# Substitutions in an antibody Fv against NTF2-related export protein 2

The starting design was an antibody Fv that sat across a helical face of NTF2-related export protein 2 and a neighbouring pair of strands joined by a short loop. The structures and binding effects described here may be plausible, but all were computed and none was measured.

Target sequence: MATSLDFKTYVDQACRAAEEFVNIYYETMDKRRRALTRLYLDKATLIWNGNAVSGLDALNNFFDTLPSSEFQVNMLDCQPVHEQATQSQTTVLVVTSGTVKFDGNKQHFFNQNFLLTAQSTPNNTVWKIASDCFRFQDWSSS

Starting design: VH: QVQLQESGPGLVKPSQTLSLTCSFSGFSLTGVLVGVGWIRQPSGKGLEWLAHINYDDDAQYNPSLKSRLTISKDTSKNQVSLKITSVTAADTAVYFCAREQAQLEHLDSWGQGTLVTVSS VL: DIQMTQSTSSLSASVGDRVTITCRASQSIDDNLNWYQQKPGKAVKLLIYWADILESGVPSRFSGSGSGTDYTLTISSLQQEDFATYFCQQTYSQPPTFGQGTKLEIK

Backbone model:
Amino acid sequence: MATSLDFKTYVDQACRAAEEFVNIYYETMDKRRRALTRLYLDKATLIWNGNAVSGLDALNNFFDTLPSSEFQVNMLDCQPVHEQATQSQTTVLVVTSGTVKFDGNKQHFFNQNFLLTAQSTPNNTVWKIASDCFRFQDWSSS
Amino acid sequence: QVQLQESGPGLVKPSQTLSLTCSFSGFSLTGVLVGVGWIRQPSGKGLEWLAHINYDDDAQYNPSLKSRLTISKDTSKNQVSLKITSVTAADTAVYFCAREQAQLEHLDSWGQGTLVTVSS
Amino acid sequence: DIQMTQSTSSLSASVGDRVTITCRASQSIDDNLNWYQQKPGKAVKLLIYWADILESGVPSRFSGSGSGTDYTLTISSLQQEDFATYFCQQTYSQPPTFGQGTKLEIK
């Protein structure tokens, strides 16, 4: 990789791509649920409120059990993962937070973390989720 | 509003190089998950994908034509260019450029097309 | 190359009809299939991607279905503006290939 880009420019470019990916992800989650696992690597892992789901078959089954959702993302942070951690594989950490309703019911706050990696397809370079952590953030009750 | 417009020579002699330019507006090829591709359609026939260039400068070519094709972009001018060397009558077609959503792999906005005729 | 076959090259129908257009791939393409609409003198328009996902702004009378090698585009109630040529495209492998098209004509 050329090192001529300064750090600020590199982060800005990664964040623009991350914002677009996040828009695609949550639109797919809300409106096109059956297609959601197309955004994951074959061996991707999800931790959903502490429960592990691994691999595309398990992810498909899991997402099919979730009710219809309405996500609203309020904040997004992202940064490229340092190449020392990834053996120079392009990887971006993305953190989202906001609210979600399932079946139009009670609103939950959530936080979600993605590790995205660039993957070559025969026709394109696309972003895929390698790791995904999702948690409801409802701490107002005791 | 996303718009694309092809421009080309109209008429090219056999064995010469065909040069096409796609000028676009309403999007950029930097920091966005999109690319621009070229597709052609001979008169009364189907569509043939030629090449595309992505936001990350990755260029892809139809393997059957790869030795004759060069795609490039000028992000400051919002332009993508295609060159086809050693043209023959088989290269006579309407040439389209189109925006591809690279993540979804579909061509979501197309130009109107420009006719190129290869004739001696 | 993956060959995409649209077995019907021309189809006549009346406004209000339900129309089905088919597309067959020479091998399984795992729902990596797009549908496009082409009218003379107009830009080609994307209708459907990933086999059954409707593009934003496309009327709900259009729908896609199928899996593996066999895919269909359905127009539930044909409108005057729907007379056009329809192409399928696979994006499973390079080059992304198109079907030869199905021309939908007014009866």

Binder residues are labelled HC (heavy chain) or LC (light chain), and unlabelled residues belong to the target. Numbering is sequential along each chain and follows no antibody scheme.

In the starting model, HC Gln103 in CDR-H3 lay against Phe21, Ile24, Val126 and Trp127, while HC Glu100 and HC Glu105 hydrogen-bonded to Asn124. CDR-H1 met the helix around Glu20, CDR-L2 covered the stretch from Arg32 to Arg38, and CDR-L3 reached the loop at Asn123. Each variant was compared with the parent sequence, meaning the best design up to that point.

## 1. HC Y55H + LC S93G

The predicted effect of HC Y55H + LC S93G was positive, and this variant became the parent sequence. In CDR-L3, LC Ser93 had only grazed Pro122 and Asn123, whereas the glycine backbone hydrogen-bonded to Asn123, perhaps because glycine allows conformations that other residues resist. In CDR-H2, HC His55 gave up the tyrosine's bond to the Thr125 backbone.

Elsewhere, HC Val32 gained contact with Ala17 and a backbone bond to Glu20, HC Gln101 lost its bond to Glu20, and LC Asp52 formed a salt bridge with Arg34. Neither substitution could be credited alone.

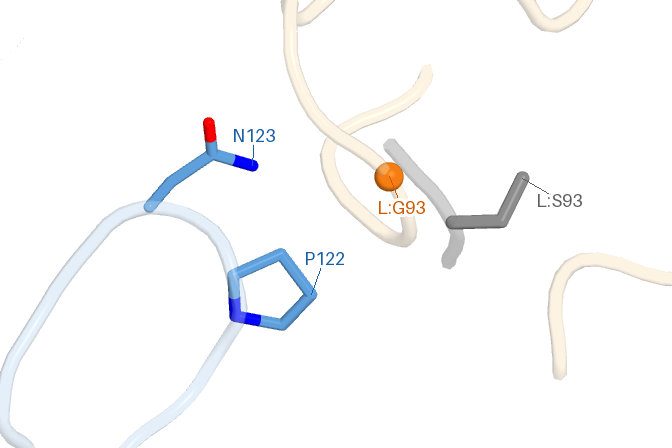
LC S93G is shown with the old side chain in gray, the new residue in orange, and target Pro122 and Asn123 in blue. Dashes in these pictures mark polar contacts in a single prediction; only those that persist from model to model count as bonds in the text.

## 2. HC Q103I + LC N32D + LC G93S

Combining HC Q103I + LC N32D + LC G93S had a strongly negative predicted effect, so the parent sequence stood. The variant could not be placed reliably on the target, leaving only the old contacts to interpret. HC Gln103 had nestled among Phe21, Ile24, Leu39, Val126 and Trp127 while bonding to the Trp127 backbone. Isoleucine might suit those hydrophobic neighbours, but its side chain cannot hydrogen-bond. Reverting LC Gly93 may also have cost the bond to Asn123, while LC Asn32 had merely brushed Arg38.

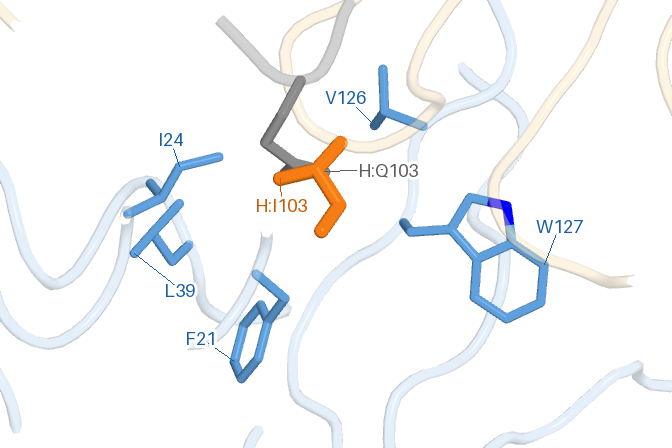
HC Q103I is shown among target Phe21, Ile24, Leu39, Val126 and Trp127.

## 3. HC Q60L + LC D31G + LC Q94S

With HC Q60L + LC D31G + LC Q94S, the predicted effect was positive, and all three were carried forward. HC Leu60 in CDR-H2 rested against Asn123, which the glutamine had hardly reached. LC Ser94 in CDR-L3 kept the contact with Pro122 and hydrogen-bonded to Asn123, and HC His52 gained a bond to the Asn123 backbone. LC position 31 stayed marginal to Arg38. A shorter polar residue and a nonpolar neighbour may together have fitted the target loop more closely.

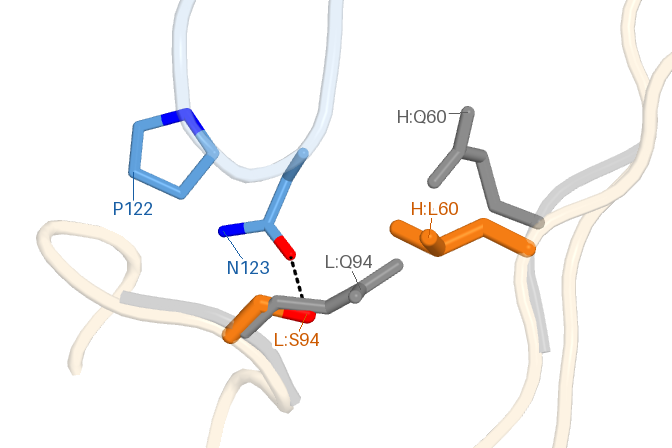
LC Q94S and HC Q60L are shown with target Pro122 and Asn123.

## 4. HC L33F + HC L104R

The pair HC L33F + HC L104R was about neutral in its predicted effect and was not retained. In CDR-H1, HC Phe33 preserved the leucine's contacts with Glu20 and Phe21 and extended to Ile24 and Trp127. HC Leu104 had skimmed Ile24, and its replacement formed a salt bridge with Glu27 but came near the positive Arg32. HC Val32 gained contact with Glu20, while HC Gln103 lost Phe21. Gains and costs may have cancelled.

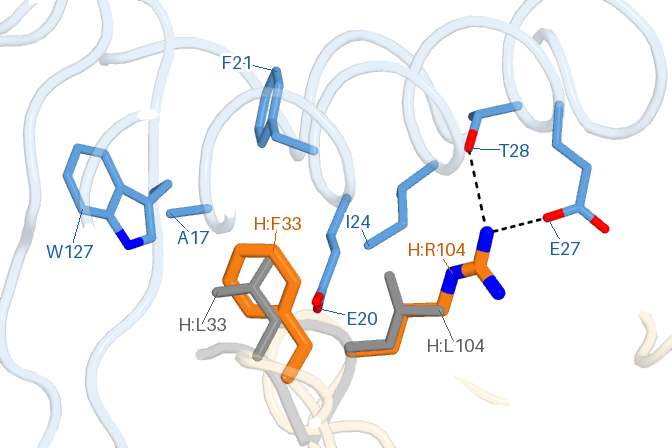
HC L33F and HC L104R are shown with target residues including Glu20, Phe21, Ile24, Glu27 and Trp127.

## 5. HC E105Q + LC W50S

HC E105Q + LC W50S produced a large negative predicted effect and was discarded. HC Glu105 had hydrogen-bonded to Thr121 and Asn124, but glutamine, despite its similar size, scarcely engaged them. This suggested that the site preferred a charged acceptor. In CDR-L2, LC Trp50 had covered Ala35 and Arg38, and serine kept only Arg38. Either loss could have contributed.

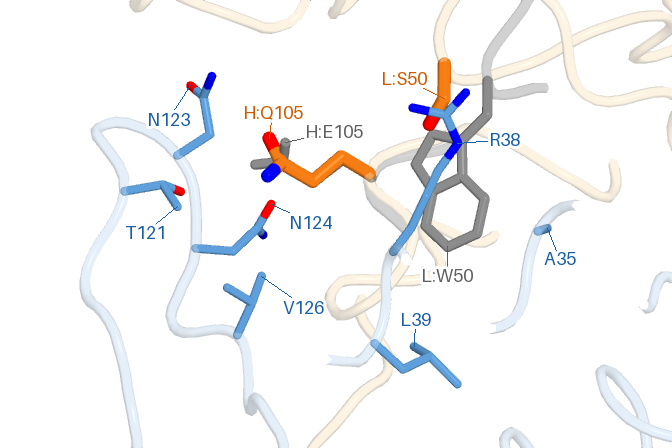
HC E105Q and LC W50S are shown with target residues including Ala35, Arg38, Thr121 and Asn124.

## 6. HC V34L + HC E100G

For HC V34L + HC E100G, the predicted effect was strongly negative, leaving the parent sequence unchanged. HC position 34 was peripheral to Glu20 with either side chain. Glycine at HC position 100 removed the carboxylate that had bonded to Asn124. HC Leu33 also lost Phe21, HC His52 lost its bond to Asn123, and LC Asp52 lost its backbone bond to Arg34, so the disturbance appeared to spread across the interface.

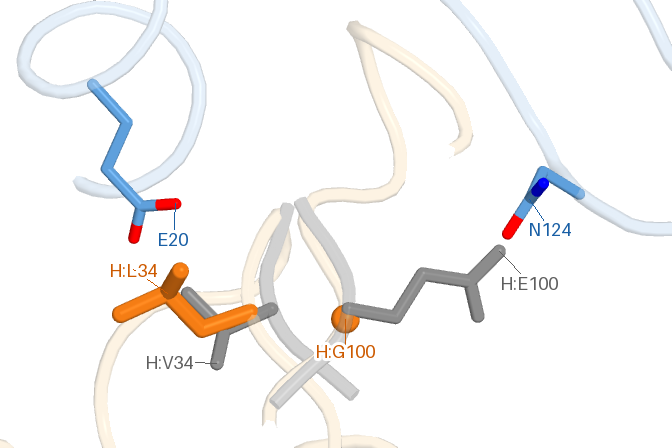
HC E100G and HC V34L are shown with target Glu20 and Asn124.

## 7. HC T30F + HC L60T + LC S94I

The variant HC T30F + HC L60T + LC S94I had a strongly negative predicted effect and was set aside. HC Phe30 leaned on Arg16, which threonine had only skirted. However, HC Thr60 largely withdrew from Asn123, and LC Ile94, lacking a hydroxyl, kept Pro122 but lost the bond to Asn123. The looser fit around that asparagine probably outweighed any gain on the helix.

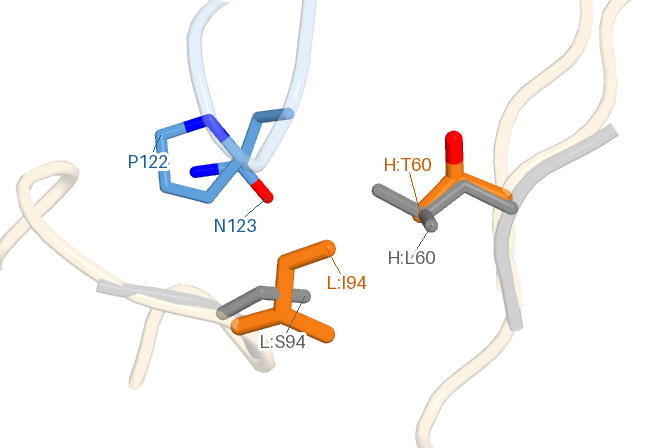
LC S94I and HC L60T are shown beside target Pro122 and Asn123.

## 8. HC T30S + LC D52S + LC S56G

An essentially neutral predicted effect followed HC T30S + LC D52S + LC S56G, and the parent sequence was kept. LC Ser52 lost the aspartate's salt bridge and backbone bond to Arg34, and HC Ala102 lost contact with Asn124. In exchange, the backbones of HC Ser30 and LC Leu54 bonded to Arg16 and Arg32, respectively. LC position 56 remained at the fringe. The Arg34 salt bridge thus seemed dispensable, at least when other bonds formed.

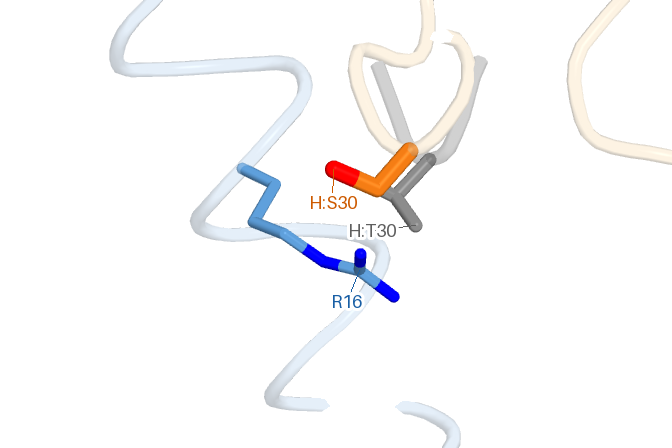
HC T30S is shown next to target Arg16.

## 9. LC W50E + LC D52W + LC I53W

Changing CDR-L2 by LC W50E + LC D52W + LC I53W gave a large negative predicted effect, and none was kept. LC Glu50 traded the tryptophan's broad contact with Ala35 and Arg38 for a salt bridge to Arg38. LC Trp52 made no lasting contact, and LC Trp53 touched the same residues as isoleucine had: Arg32, Arg34 and Ala35. HC Val32 also lost its backbone bond to Glu20. Charge pairing may have been a poor replacement for an aromatic surface, although the added bulk could also have hurt.

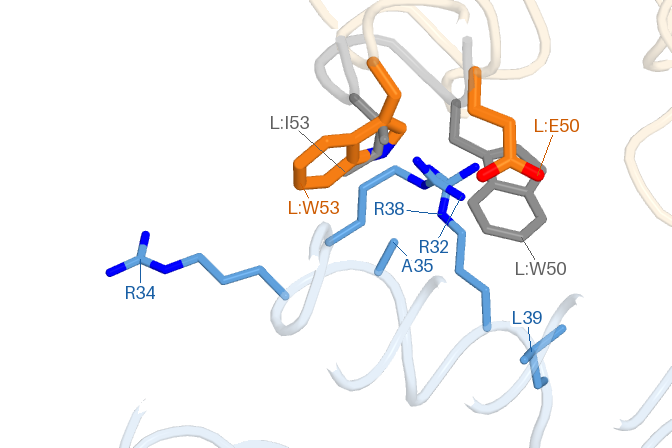
LC I53W and LC W50E are shown with target Arg32, Arg34, Ala35, Arg38 and Leu39.

## 10. HC E100S + LC S56D

The predicted effect of HC E100S + LC S56D was strongly negative, so the variant was dropped. Like glycine earlier, serine at HC position 100 failed to hold Asn124. The bonds from HC His52 to Asn123 and from the LC Asp52 backbone to Arg34 disappeared again. This repetition pointed to a need for glutamate's reach, though LC Asp56 also brought a negative charge near Glu27.

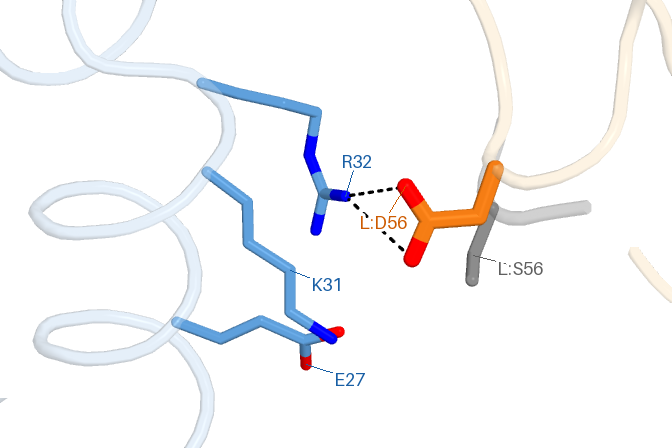
LC S56D is shown with target Glu27, Lys31 and Arg32.

## 11. HC E105R + LC S56T

HC E105R + LC S56T was strongly negative in its predicted effect and was not adopted. Modelling gave no trustworthy arrangement of the complex. Arginine put a longer, positive hydrogen-bond donor where glutamate had bonded to Thr121 and Asn124. That seemed the likelier cause, since LC Ser56 had made only glancing contact with Arg32.

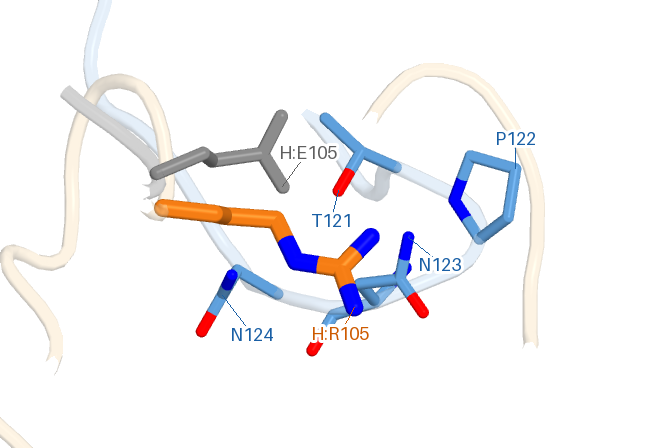
HC E105R is overlaid on the parent sequence's pose, beside target Thr121, Pro122, Asn123 and Asn124.

## 12. LC W50S + LC D52Y

With LC W50S + LC D52Y, the predicted effect was negative, and the parent sequence remained. LC Ser50 touched and hydrogen-bonded to Arg38 but left Ala35. LC Tyr52 lay along Arg34 and bonded to its backbone, replacing the aspartate's interactions. Because an earlier variant had tolerated losing LC Asp52, the missing tryptophan was the more plausible explanation.

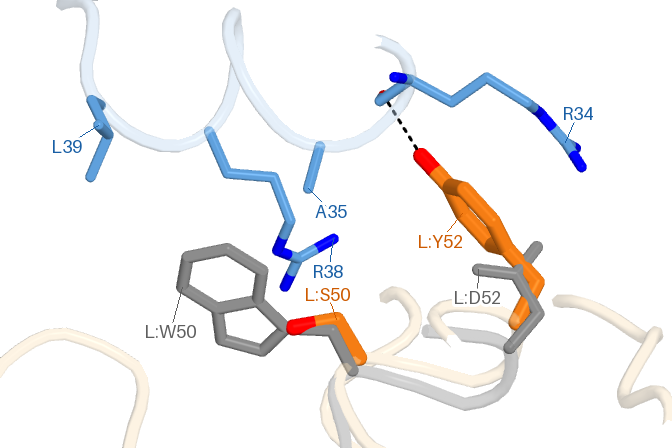
LC W50S and LC D52Y are shown with target Arg34, Ala35, Arg38 and Leu39.

## 13. HC G31K + HC G35L

The CDR-H1 substitutions HC G31K + HC G35L had a positive predicted effect, and both entered the parent sequence. HC Lys31 settled against Glu20, which glycine had hardly met, although no salt bridge was seen. HC Leu35 just reached Asn124, where glycine had made no stable contact, and HC Leu33 lost Phe21. These contacts did not fully explain the gain. Replacing glycines may have stiffened the loop, and lysine's charge may have suited the acidic neighbour.

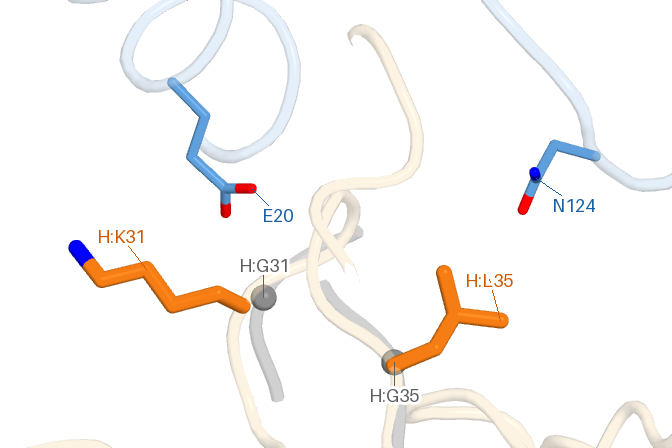
HC G31K and HC G35L are shown with target Glu20 and Asn124.

## 14. HC L33V + HC L60T + LC S94T

For HC L33V + HC L60T + LC S94T, the predicted effect was large and negative, and the variant was rejected. HC Val33 still touched Glu20, but its backbone and that of HC Val32 no longer bonded to it. HC Thr60 again retreated from Asn123. LC Thr94 kept the Asn123 bond and added another to the Pro122 backbone, HC Lys31 formed a salt bridge with Glu20, and HC His52 pressed against Asn123. Those additions apparently could not offset the losses.

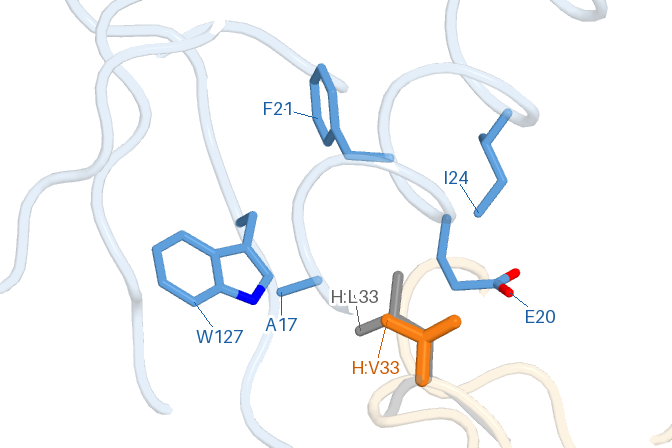
HC L33V is shown with target Ala17, Glu20, Phe21, Ile24 and Trp127.

## The resulting design and the target's preferences

The best design was variant 13, carrying HC G31K + HC G35L + HC Y55H + HC Q60L + LC D31G + LC S93G + LC Q94S. Relative to the start, the predicted effect was strongly positive, and the interface was modelled with confidence.

Final design: VH: QVQLQESGPGLVKPSQTLSLTCSFSGFSLTKVLVLVGWIRQPSGKGLEWLAHINHDDDALYNPSLKSRLTISKDTSKNQVSLKITSVTAADTAVYFCAREQAQLEHLDSWGQGTLVTVSS VL: DIQMTQSTSSLSASVGDRVTITCRASQSIDGNLNWYQQKPGKAVKLLIYWADILESGVPSRFSGSGSGTDYTLTISSLQQEDFATYFCQQTYGSPPTFGQGTKLEIK

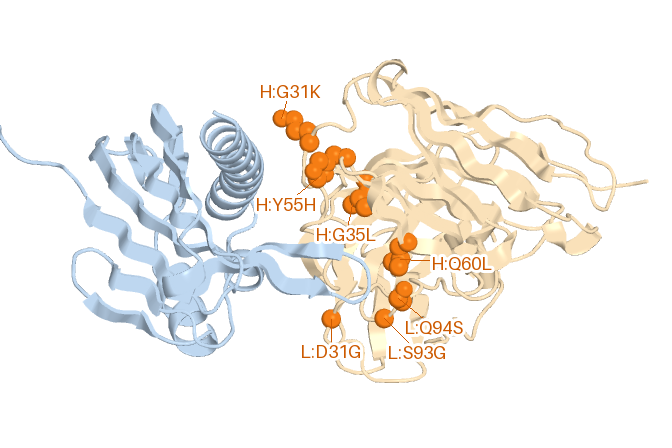
The whole final complex is shown with the target in pale blue, the binder in pale orange, and side chains that differ from the start as orange spheres.

Since substitutions always came in groups, preferences at single positions remained inferences. Around Thr121 to Asn124, the predictions favored close hydrogen bonding: glutamates at HC 100 and 105, glycine at LC 93 and a small hydroxyl side chain at LC 94, with leucine at HC 60 against Asn123. In the hydrophobic patch beside Trp127, they favored glutamine at HC 103, which could also bond to the target backbone. On the helices, they favored tryptophan at LC 50 over Ala35 and Arg38, and a CDR-H1 whose backbone at HC 32 and 33 bonded to Glu20, with leucine or phenylalanine at HC 33.

The predictions argued against shortening, neutralizing or reversing the charge of those glutamates, replacing LC Trp50 with a small or acidic residue, and placing threonine at HC 60. They favored preserving these central contacts over trading them for new salt bridges.